# Editing a nanobody against bacterial hydroxymethylglutaryl-CoA reductase

A lysine on a short helix near the target's N terminus was the landmark of this site, with a second lysine beside it and a hydrophobic stretch just before it. The target was a bacterial hydroxymethylglutaryl-CoA reductase, possibly a single domain of it, and the binder was a 118-residue nanobody.

Target sequence: MPAIPPVLLKKLYVKGSLRAEEDGFALDLKNTIAPGTIQGFRGLELDGAPVDLAQVTVVQPDGPARPAGEISAEAPIQFPLGATFTLRVTGASLKPGDHRLKIRVVVQEVGPLEIPVTDRAG

Starting nanobody: EVQLVESGGGLVQPGGSLTLSCAASGSTFGIDVMAWYRQAPGKKRELVAGIFKKGRTFYADSVKGRFTISRDNAKNSVYLQMNSLRAEDTAVYYCAVFFDDDDRDVHWGQGTLVTVSS

Folding the sequences together gives this model.
């Protein structure tokens, strides 16, 4: 299992995409690194506080929205090069200002990953 | 714009060796990671190895102990020494560069074909 350096993982986050929505917030990931098979989410933190994965949906531009908790090795999501996914979180407010998130996933090709996000919400 | 030129691909027997080279030119300021990826027919492009400007390396498990990545910062070039080649190493190998600036996307070469066959 290769060790993917954190400097590469932060490239997955689309700078400027962190945004408040009516009952939550969203952010975008774009795969600029390598194709991956996402076998599950292990966690999401906003400013150090865990977000319930039952509140998280993966939105694909040309595919169905998938609740993060339903993604598994048996029902994975493909994340091809150049693809953009939106993570939509409900039931959590996003205040204006600077935020830090951590996104923990398991990817078949490389194992568990932690994607750091730092951005400002407006 | 940065330009990447790969070379060194070819036909080799199992157990053989090849050295791939990739030279970056043009807008090369800020290149931090140089890496090799590969894509076999019908498969996803996968990371093979990478090297930071300061020399730290990383490898896919499937190539550890057989492949060695190295870099010449003065020439903006990265090399992949491939030893003990196997049929499953057959792929198009792509050079890639990652910049220290978050605003610059990864840049890809056109690829060089490696065929491992008896």
């Amino acid at each position: 299992m290769p060790a993917i350096p954190p400097v590469l993982l932060k490239k997955l986050y689309v700078k400027g995409s962190l945004r408040a929505e009516e009952d939550g917030f969203a952010l975008d990931l774009k795969n600029t690194i390598a194709p991956g098979t996402i076998q599950g989410f292990r966690g999401l933190e906003l400013d150090g506080a865990p977000v319930d994965l039952a509140q998280v949906t993966v939105v694909q531009p040309d595919g169905p929205a998938r609740p993060a908790g339903e993604i598994s090795a048996e029902a994975p999501i493909q994340f091809p090069l150049g693809a953009t996914f939106t993570l939509r979180v409900t039931g959590a407010s996003l205040k204006p200002g600077d935020h830090r998130l951590k996104i923990r996933v398991v990817v078949q090709e490389v194992g568990p990953l932690e994607i750091p996000v730092t951005d400002r919400a407006g | 714009e940065v330009q990447l030129v790969e070379s060194g691909g070819g036909l080799v027997q199992p157990g053989g060796s090849l050295t791939l080279s990739c030279a970056a030119s043009g807008s090369t300021f800020g290149i931090d990671v140089m890496a090799w990826y590969r894509q076999a027919p019908g498969k996803k492009r996968e990371l093979v190895a990478g090297i930071f400007k300061k020399g730290r390396t990383f490898y896919a498990d499937s190539v550890k102990g057989r492949f060695t990545i190295s870099r010449d910062n003065a020439k903006n070039s990265v090399y992949l020494q491939m030893n003990s080649l196997r049929a499953e190493d057959t792929a198009v190998y792509y050079c890639a560069v990652f910049f220290d600036d978050d605003d610059r996307d990864v840049h890809w070469g056109q690829g060089t074909l490696v065929t491992v066959s008896s």

All structures and binding changes here were predicted by computer, and none were measured at the bench. Numbering runs sequentially along each chain rather than by an antibody scheme, and every edit was made in the binder.

## 1. Phe52 to Trp, Phe58 to Arg

In the computational screen, Phe52 to Trp with Phe58 to Arg was predicted to weaken binding. The pair added bulk and positive charge to CDR2. Neither this variant nor the starting design could be placed reliably on the target, so contacts could not explain the result.

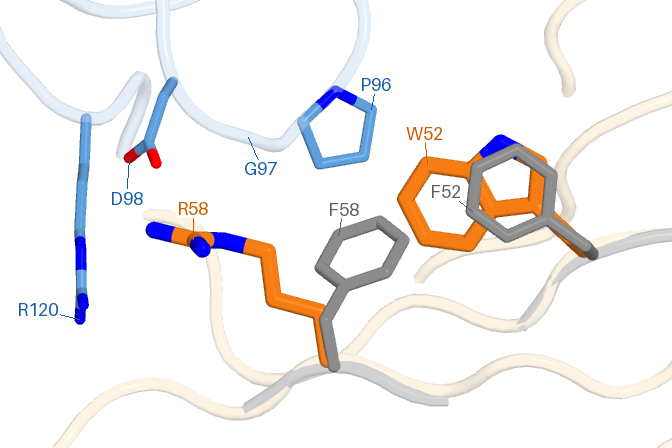
Phe52 to Trp and Phe58 to Arg, with the old binder overlaid on the new pose, old side chains gray, new ones orange, and target Pro96, Gly97, Asp98 and Arg120 blue. Here and below, any dashes link polar atoms that lie close in one sampled model; the discussion ignores those that don't recur across predictions.

## 2. Asp32 to Ser, Asp101 to Tyr

With Asp32 to Ser and Asp101 to Tyr, the modelled association seemed to deteriorate. CDR1 and CDR2's neighbouring loop, CDR3, each lost a carboxylate. That may have been unhelpful against a lysine-rich site, but the binding geometry remained uncertain.

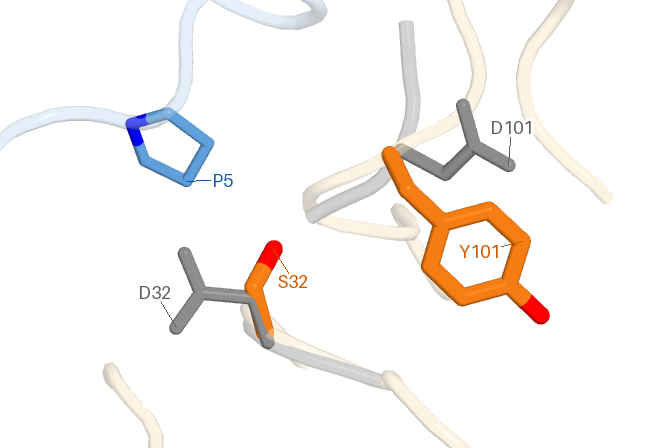
Asp32 to Ser and Asp101 to Tyr with target Pro5, the old binder overlaid on the new pose.

## 3. Asp102 to Glu, Val106 to Gly

Changing Asp102 to Glu and Val106 to Gly reduced predicted affinity. One edit lengthened an acid in CDR3, and the other removed a branched side chain, perhaps loosening the loop. There was no dependable pose to check this against.

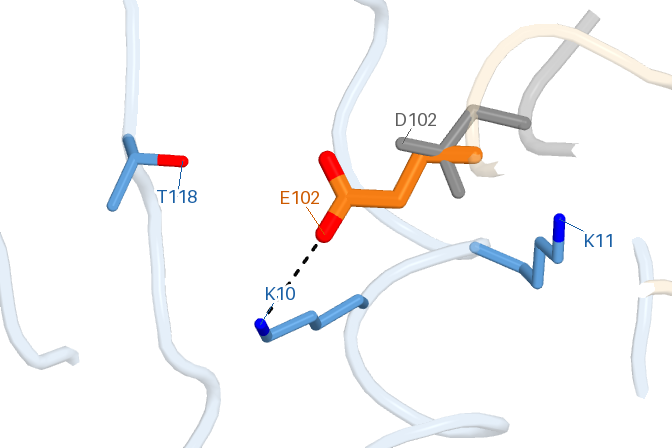
Asp102 to Glu with target Lys10, Lys11 and Thr118.

## 4. Phe98 to Trp, Val106 to Gly

Phe98 to Trp with Val106 to Gly was predicted to weaken binding. The same glycine now accompanied a larger ring at the start of CDR3. The complex stayed ill-defined, and neither edit could be blamed alone.

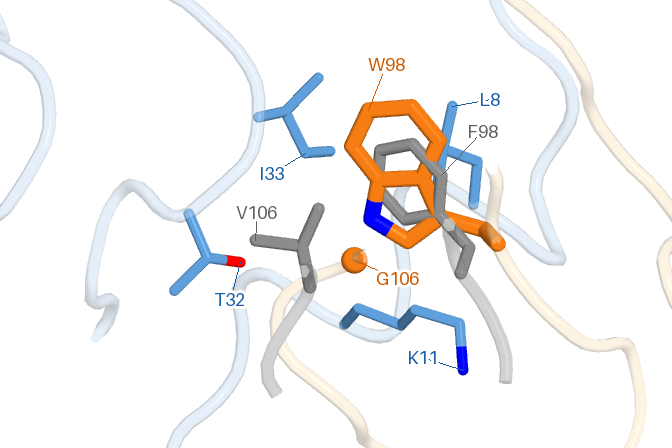
Phe98 to Trp and Val106 to Gly with target Leu8, Lys11, Thr32 and Ile33.

## 5. Phe58 to Asp, Val106 to Ser

With Phe58 to Asp and Val106 to Ser, the computed association appeared to worsen. Both edits traded hydrophobic side chains for small polar ones, though no trustworthy contacts showed whether that mattered.

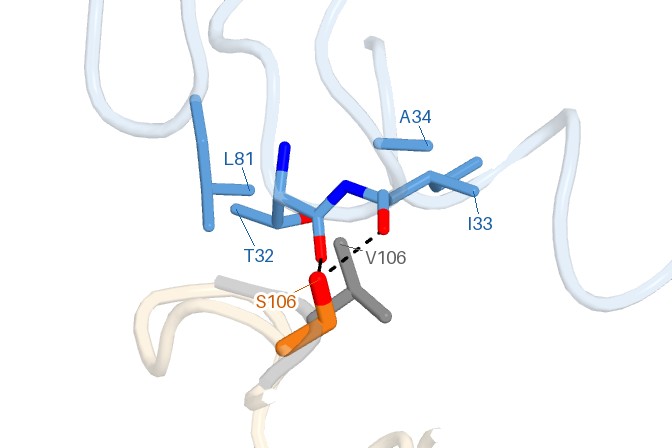
Val106 to Ser with target Thr32, Ile33, Ala34 and Leu81, the old binder overlaid on the new pose.

## 6. Phe58 to Ile, Phe98 to Val

The Phe58 to Ile and Phe98 to Val edits lowered expected affinity. Both kept hydrophobic character but gave up a flat aromatic ring. The placement was again unresolved, and the starting design remained the current lead.

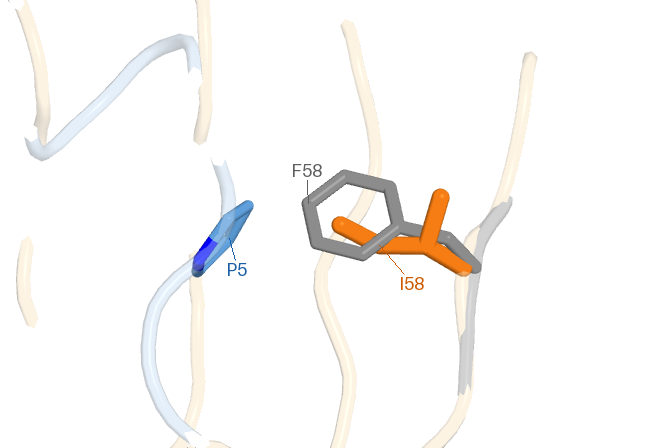
Phe58 to Ile with target Pro5, the old binder overlaid on the new pose.

## 7. Arg104 to Ser, Val106 to Pro

In the screen, Arg104 to Ser with Val106 to Pro was predicted to strengthen binding, and this variant became the current lead. A credible pose emerged, in which binder Pro106 rested against target Thr32 while Ser104 had no consistent partner.

Removing the arginine may have eased repulsion from the target's lysines, and proline, which restricts the backbone, may have steadied CDR3. The two effects could not be separated here.

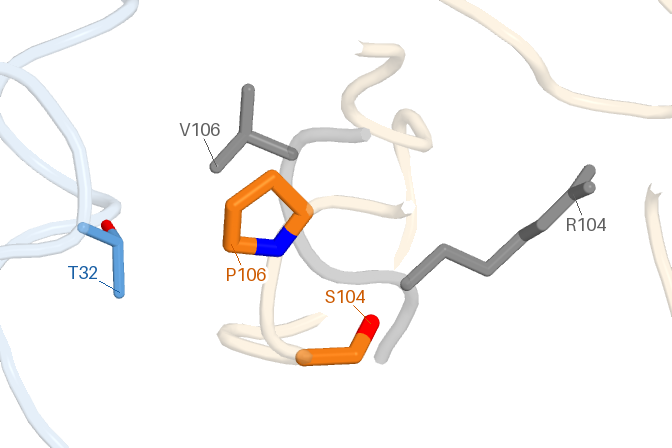
Arg104 to Ser and Val106 to Pro with target Thr32.

## 8. Phe52 to Thr, Lys53 to Ser

With Phe52 to Thr and Lys53 to Ser, the modelled association seemed to improve greatly, and both CDR2 edits were carried forward. Binder Phe52 had lain against target Pro5 and Val7, whereas the smaller threonine kept only Pro5. Position 53 had no lasting contact before or after.

The new contacts appeared elsewhere. Binder Val33 met target Leu8, and binder Asp100 and Asp101 formed salt bridges with target Lys10 and Lys11, respectively, while Pro106 left target Thr32. A slimmer, less positive CDR2 plausibly let the other loops settle against the helix.

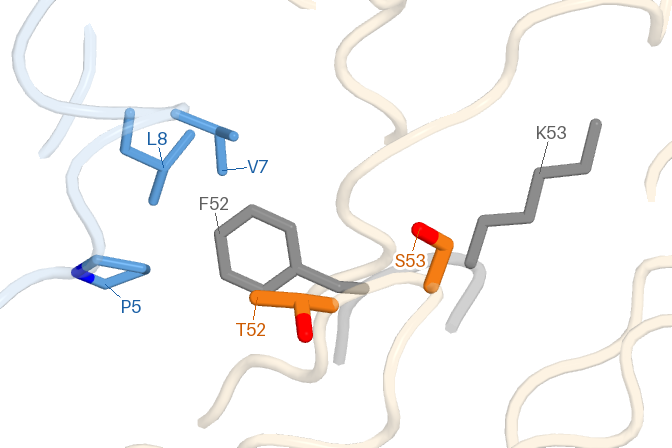
Phe52 to Thr and Lys53 to Ser with target Pro5, Val7 and Leu8.

## 9. Ser104 to Thr, Asp105 to Ile

Changing Ser104 to Thr and Asp105 to Ile reduced predicted affinity. In the current lead, Ser104 hydrogen-bonded to the backbone of target Lys11 and Tyr13, and its own backbone bonded to target Thr32. Threonine only grazed Thr32, and Ile105 exchanged a salt bridge with target Lys30 for packing against target Leu81.

Binder Tyr37 and Lys44 picked up target Ala34 and Gln78, but both salt bridges to the helix disappeared, as did the contact of binder Asp102 with target Lys15. The new contacts apparently could not replace this polar network.

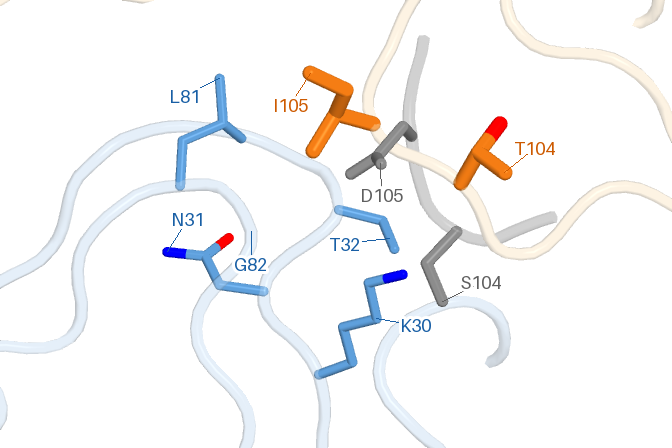
Ser104 to Thr and Asp105 to Ile with target Lys30, Thr32 and Leu81, the old binder overlaid on the new pose.

## 10. Asp32 to Ser, Phe58 to Trp

Asp32 to Ser with Phe58 to Trp was predicted to weaken binding. Local contacts explained little: serine brushed target Val7 as aspartate had, and tryptophan still covered target Pro5 and Leu8. The salt bridge from binder Asp100 to target Lys10 was lost, perhaps through a small shift in the binder's seating.

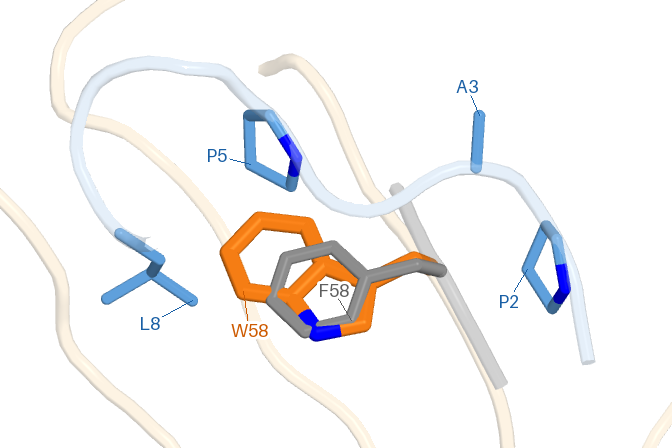
Phe58 to Trp with target Pro2, Ala3, Pro5 and Leu8.

## 11. Arg56 to Ile, Phe58 to Leu

With Arg56 to Ile and Phe58 to Leu, the computed association seemed to deteriorate. In CDR2, Arg56 had only skimmed target Ala3, and isoleucine instead packed against target Pro5. Leu58 kept Pro5 but no longer reached target Leu8.

Binder Phe98 gained target Ile33, while Asp100 lost its salt bridge. The phenyl ring at 58 may have spanned the hydrophobic patch better than leucine could.

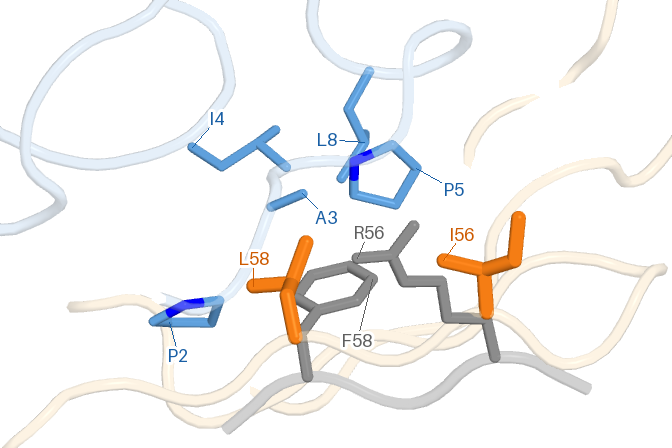
Arg56 to Ile and Phe58 to Leu with target Ala3, Pro5 and Leu8.

## 12. Phe98 to Trp, Ser104 to Arg

The Phe98 to Trp and Ser104 to Arg edits lowered expected affinity. Tryptophan retained target Leu8 and Lys11 but lost target Thr32. Arginine kept the backbone bond to Thr32 and lay along target Lys11, Val14 and Lys30, but gave up the serine's side-chain hydrogen bonds.

It also put positive charge close to Lys30, a likely penalty, and binder Asp100 again parted from target Lys10.

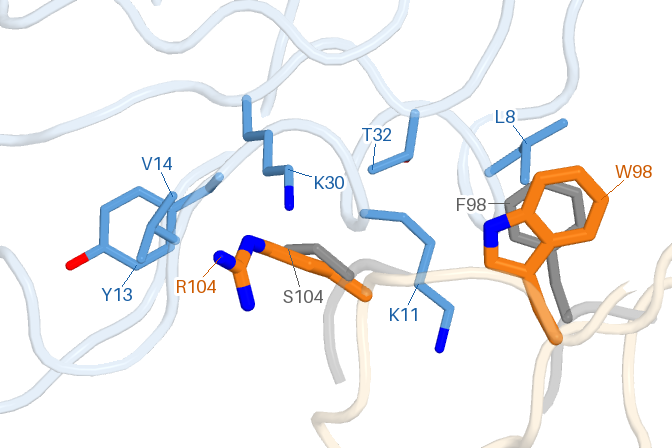
Phe98 to Trp and Ser104 to Arg with target Leu8, Lys11, Val14, Lys30 and Thr32.

## 13. Asp32 to Glu, Phe98 to Tyr

In the screen, Asp32 to Glu with Phe98 to Tyr was predicted to strengthen binding, and both edits joined the current lead. Glutamate, one methylene longer, packed against target Val7, which aspartate had hardly reached. Tyr98 preserved the ring's contacts with target Leu8 and Lys11, and replaced packing against target Thr32 with a hydrogen bond to its backbone.

Each edit extended the side chain without discarding its chemistry, and either or both could have supplied the gain.

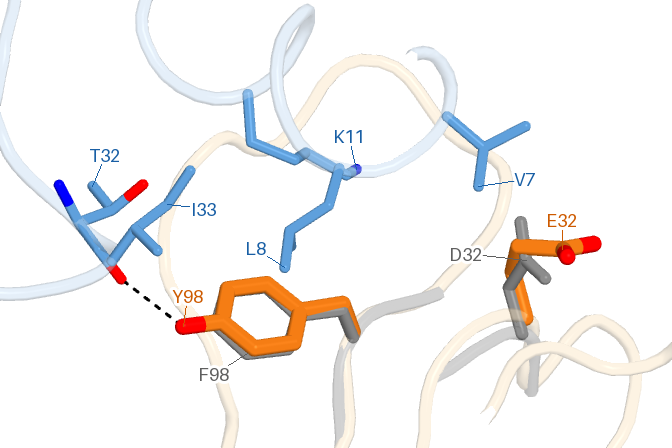
Asp32 to Glu and Phe98 to Tyr with target Val7, Leu8, Lys11 and Thr32.

## 14. Glu32 to Thr, Tyr98 to Ile

With Glu32 to Thr and Tyr98 to Ile, the modelled association deteriorated sharply, and the nanobody no longer had a well-defined position. These shorter, branched side chains probably could not reproduce the glutamate's reach to target Val7 or the tyrosine's link between the target's helix and its Thr32 loop.

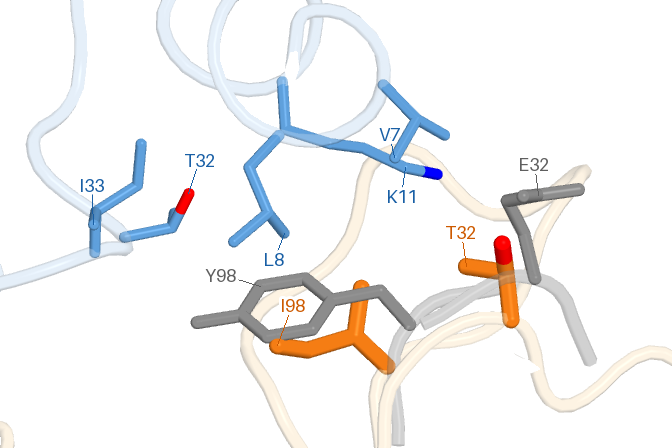
Glu32 to Thr and Tyr98 to Ile with target Val7, Leu8, Lys11 and Thr32.

## 15. Tyr59 to Leu, Asp102 to Trp

Changing Tyr59 to Leu and Asp102 to Trp greatly reduced predicted affinity. In CDR2, Tyr59 had lightly touched target Met1 and Pro2, and leucine grazed only Pro2. Trp102 leaned on target Lys15, as aspartate had.

These small contact changes did not explain so large a drop. Losing negative charge beside a lysine was one possible cause.

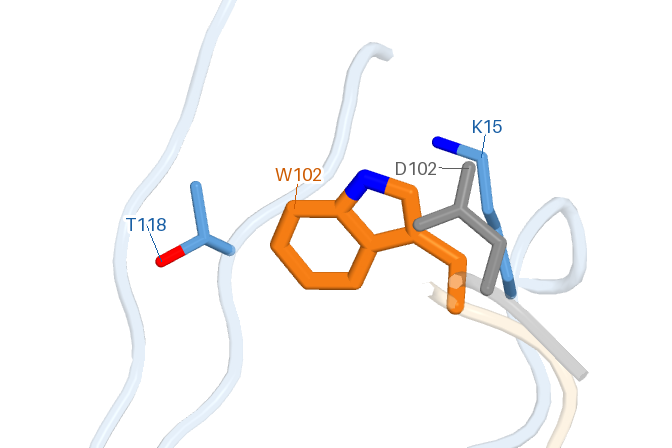
Asp102 to Trp with target Lys15 and Thr118.

## 16. Asp100 to Gln, Asp102 to Gln

Asp100 to Gln with Asp102 to Gln was predicted to weaken binding substantially. Position 100 traded its salt bridge with target Lys10 for a backbone hydrogen bond to target Lys11. Position 102 left target Lys15 and only brushed Lys11.

Binder Asp101 also lost its salt bridge to Lys11, Asp103 its backbone bond to that lysine, and Val33 its contact with target Leu8. Neutral amides can hydrogen-bond but cannot form ion pairs, which suggested that charge helped hold CDR3 in place.

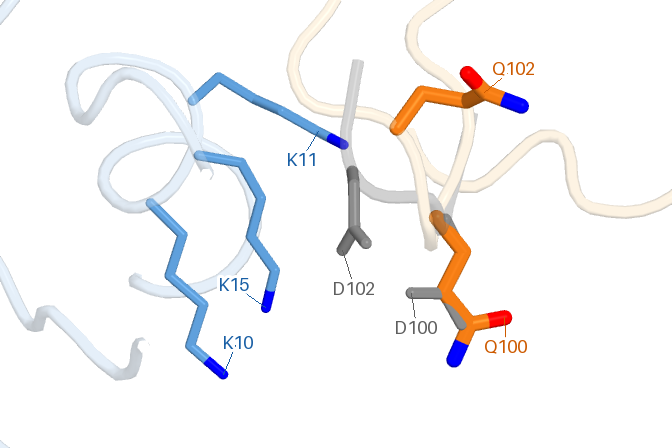
Asp100 to Gln and Asp102 to Gln with target Lys10, Lys11 and Lys15.

## 17. Tyr98 to Trp, Ser104 to Leu

With Tyr98 to Trp and Ser104 to Leu, the computed association appeared to worsen. Tryptophan stayed on target Leu8 and Lys11 without the tyrosine's hydrogen bond. Leucine kept the backbone bond to target Thr32 and contacted target Lys11, Tyr13, Val14 and Lys30, but had no hydroxyl to offer.

Binder Phe58 gained target Ile4, and Asp100 lost its salt bridge. Extra packing seemed a poor exchange for these polar interactions.

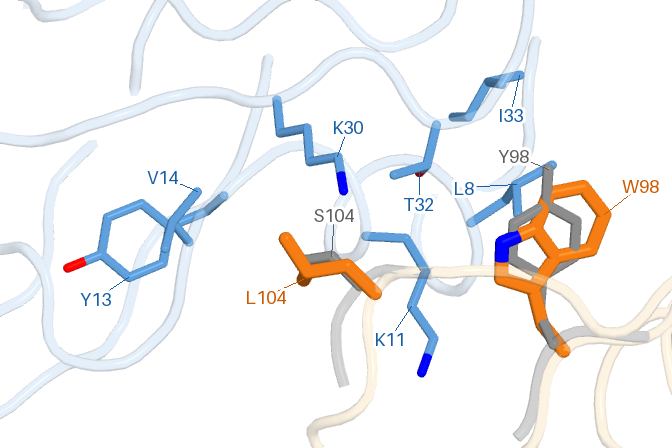
Tyr98 to Trp and Ser104 to Leu with target Leu8, Lys11, Tyr13, Val14, Lys30 and Thr32.

## 18. Glu32 to Asp, Tyr98 to Leu

The Glu32 to Asp and Tyr98 to Leu edits cut expected affinity severely. The defined pose, with binder Glu32 on target Val7 and Tyr98 against the helix, gave way to an uncertain one. An earlier lead had docked convincingly with Asp32 and Phe98, so losing the aromatic ring was the likelier cause.

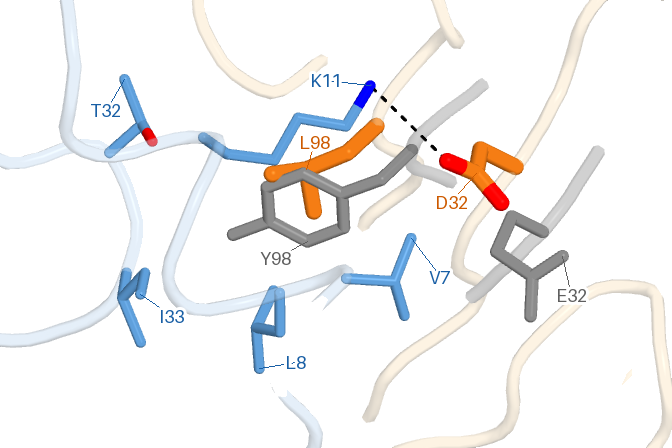
Glu32 to Asp and Tyr98 to Leu with target Val7, Leu8, Lys11 and Thr32.

## The final design and what the target wants

Variant 13 was the best overall, with far better predicted binding than the start and a modelled interface of moderate confidence. It carried Asp32 to Glu, Phe52 to Thr, Lys53 to Ser, Phe98 to Tyr, Arg104 to Ser and Val106 to Pro.

Final sequence: EVQLVESGGGLVQPGGSLTLSCAASGSTFGIEVMAWYRQAPGKKRELVAGITSKGRTFYADSVKGRFTISRDNAKNSVYLQMNSLRAEDTAVYYCAVYFDDDDSDPHWGQGTLVTVSS

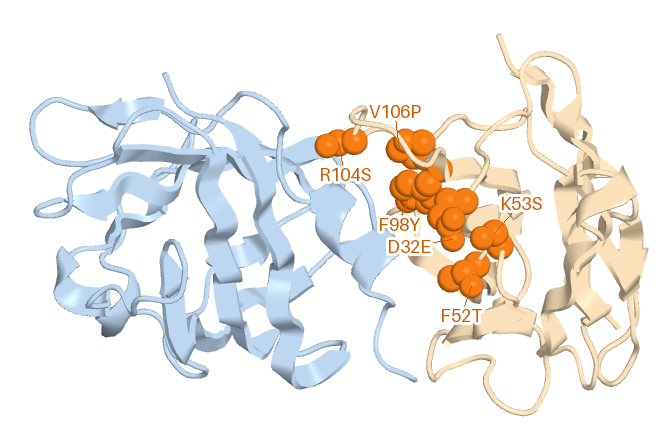
The whole final complex, with the target pale blue, the binder pale orange, and side chains that differ from the start as orange spheres.

The predictions favored an acidic CDR3 gathered around target Lys11, which hydrogen-bonded to the backbone of binder Phe99, Asp101 and Asp103. Binder Asp100, Asp101 and Asp105 paired with target Lys10, Lys11 and Lys30, and Asp102 lay against target Lys15. Position 98 did best with tyrosine's ring and hydroxyl, and position 104 with a small serine able to bond to the target's backbone.

Against the target's hydrophobic Pro5, Val7 and Leu8, the models favored binder Phe58, Val33, a compact Thr52 and the reach of Glu32. Framework Tyr37 and Asp61 added hydrogen bonds to the backbone of target Ile33 and Met1.

Since edits came in pairs, these single-position preferences were inferences. The predictions argued against neutralizing the CDR3 acids, putting bulk or positive charge at 104, keeping a bulky, basic pair at 52 and 53, and using either tryptophan or an aliphatic residue at 58 or 98.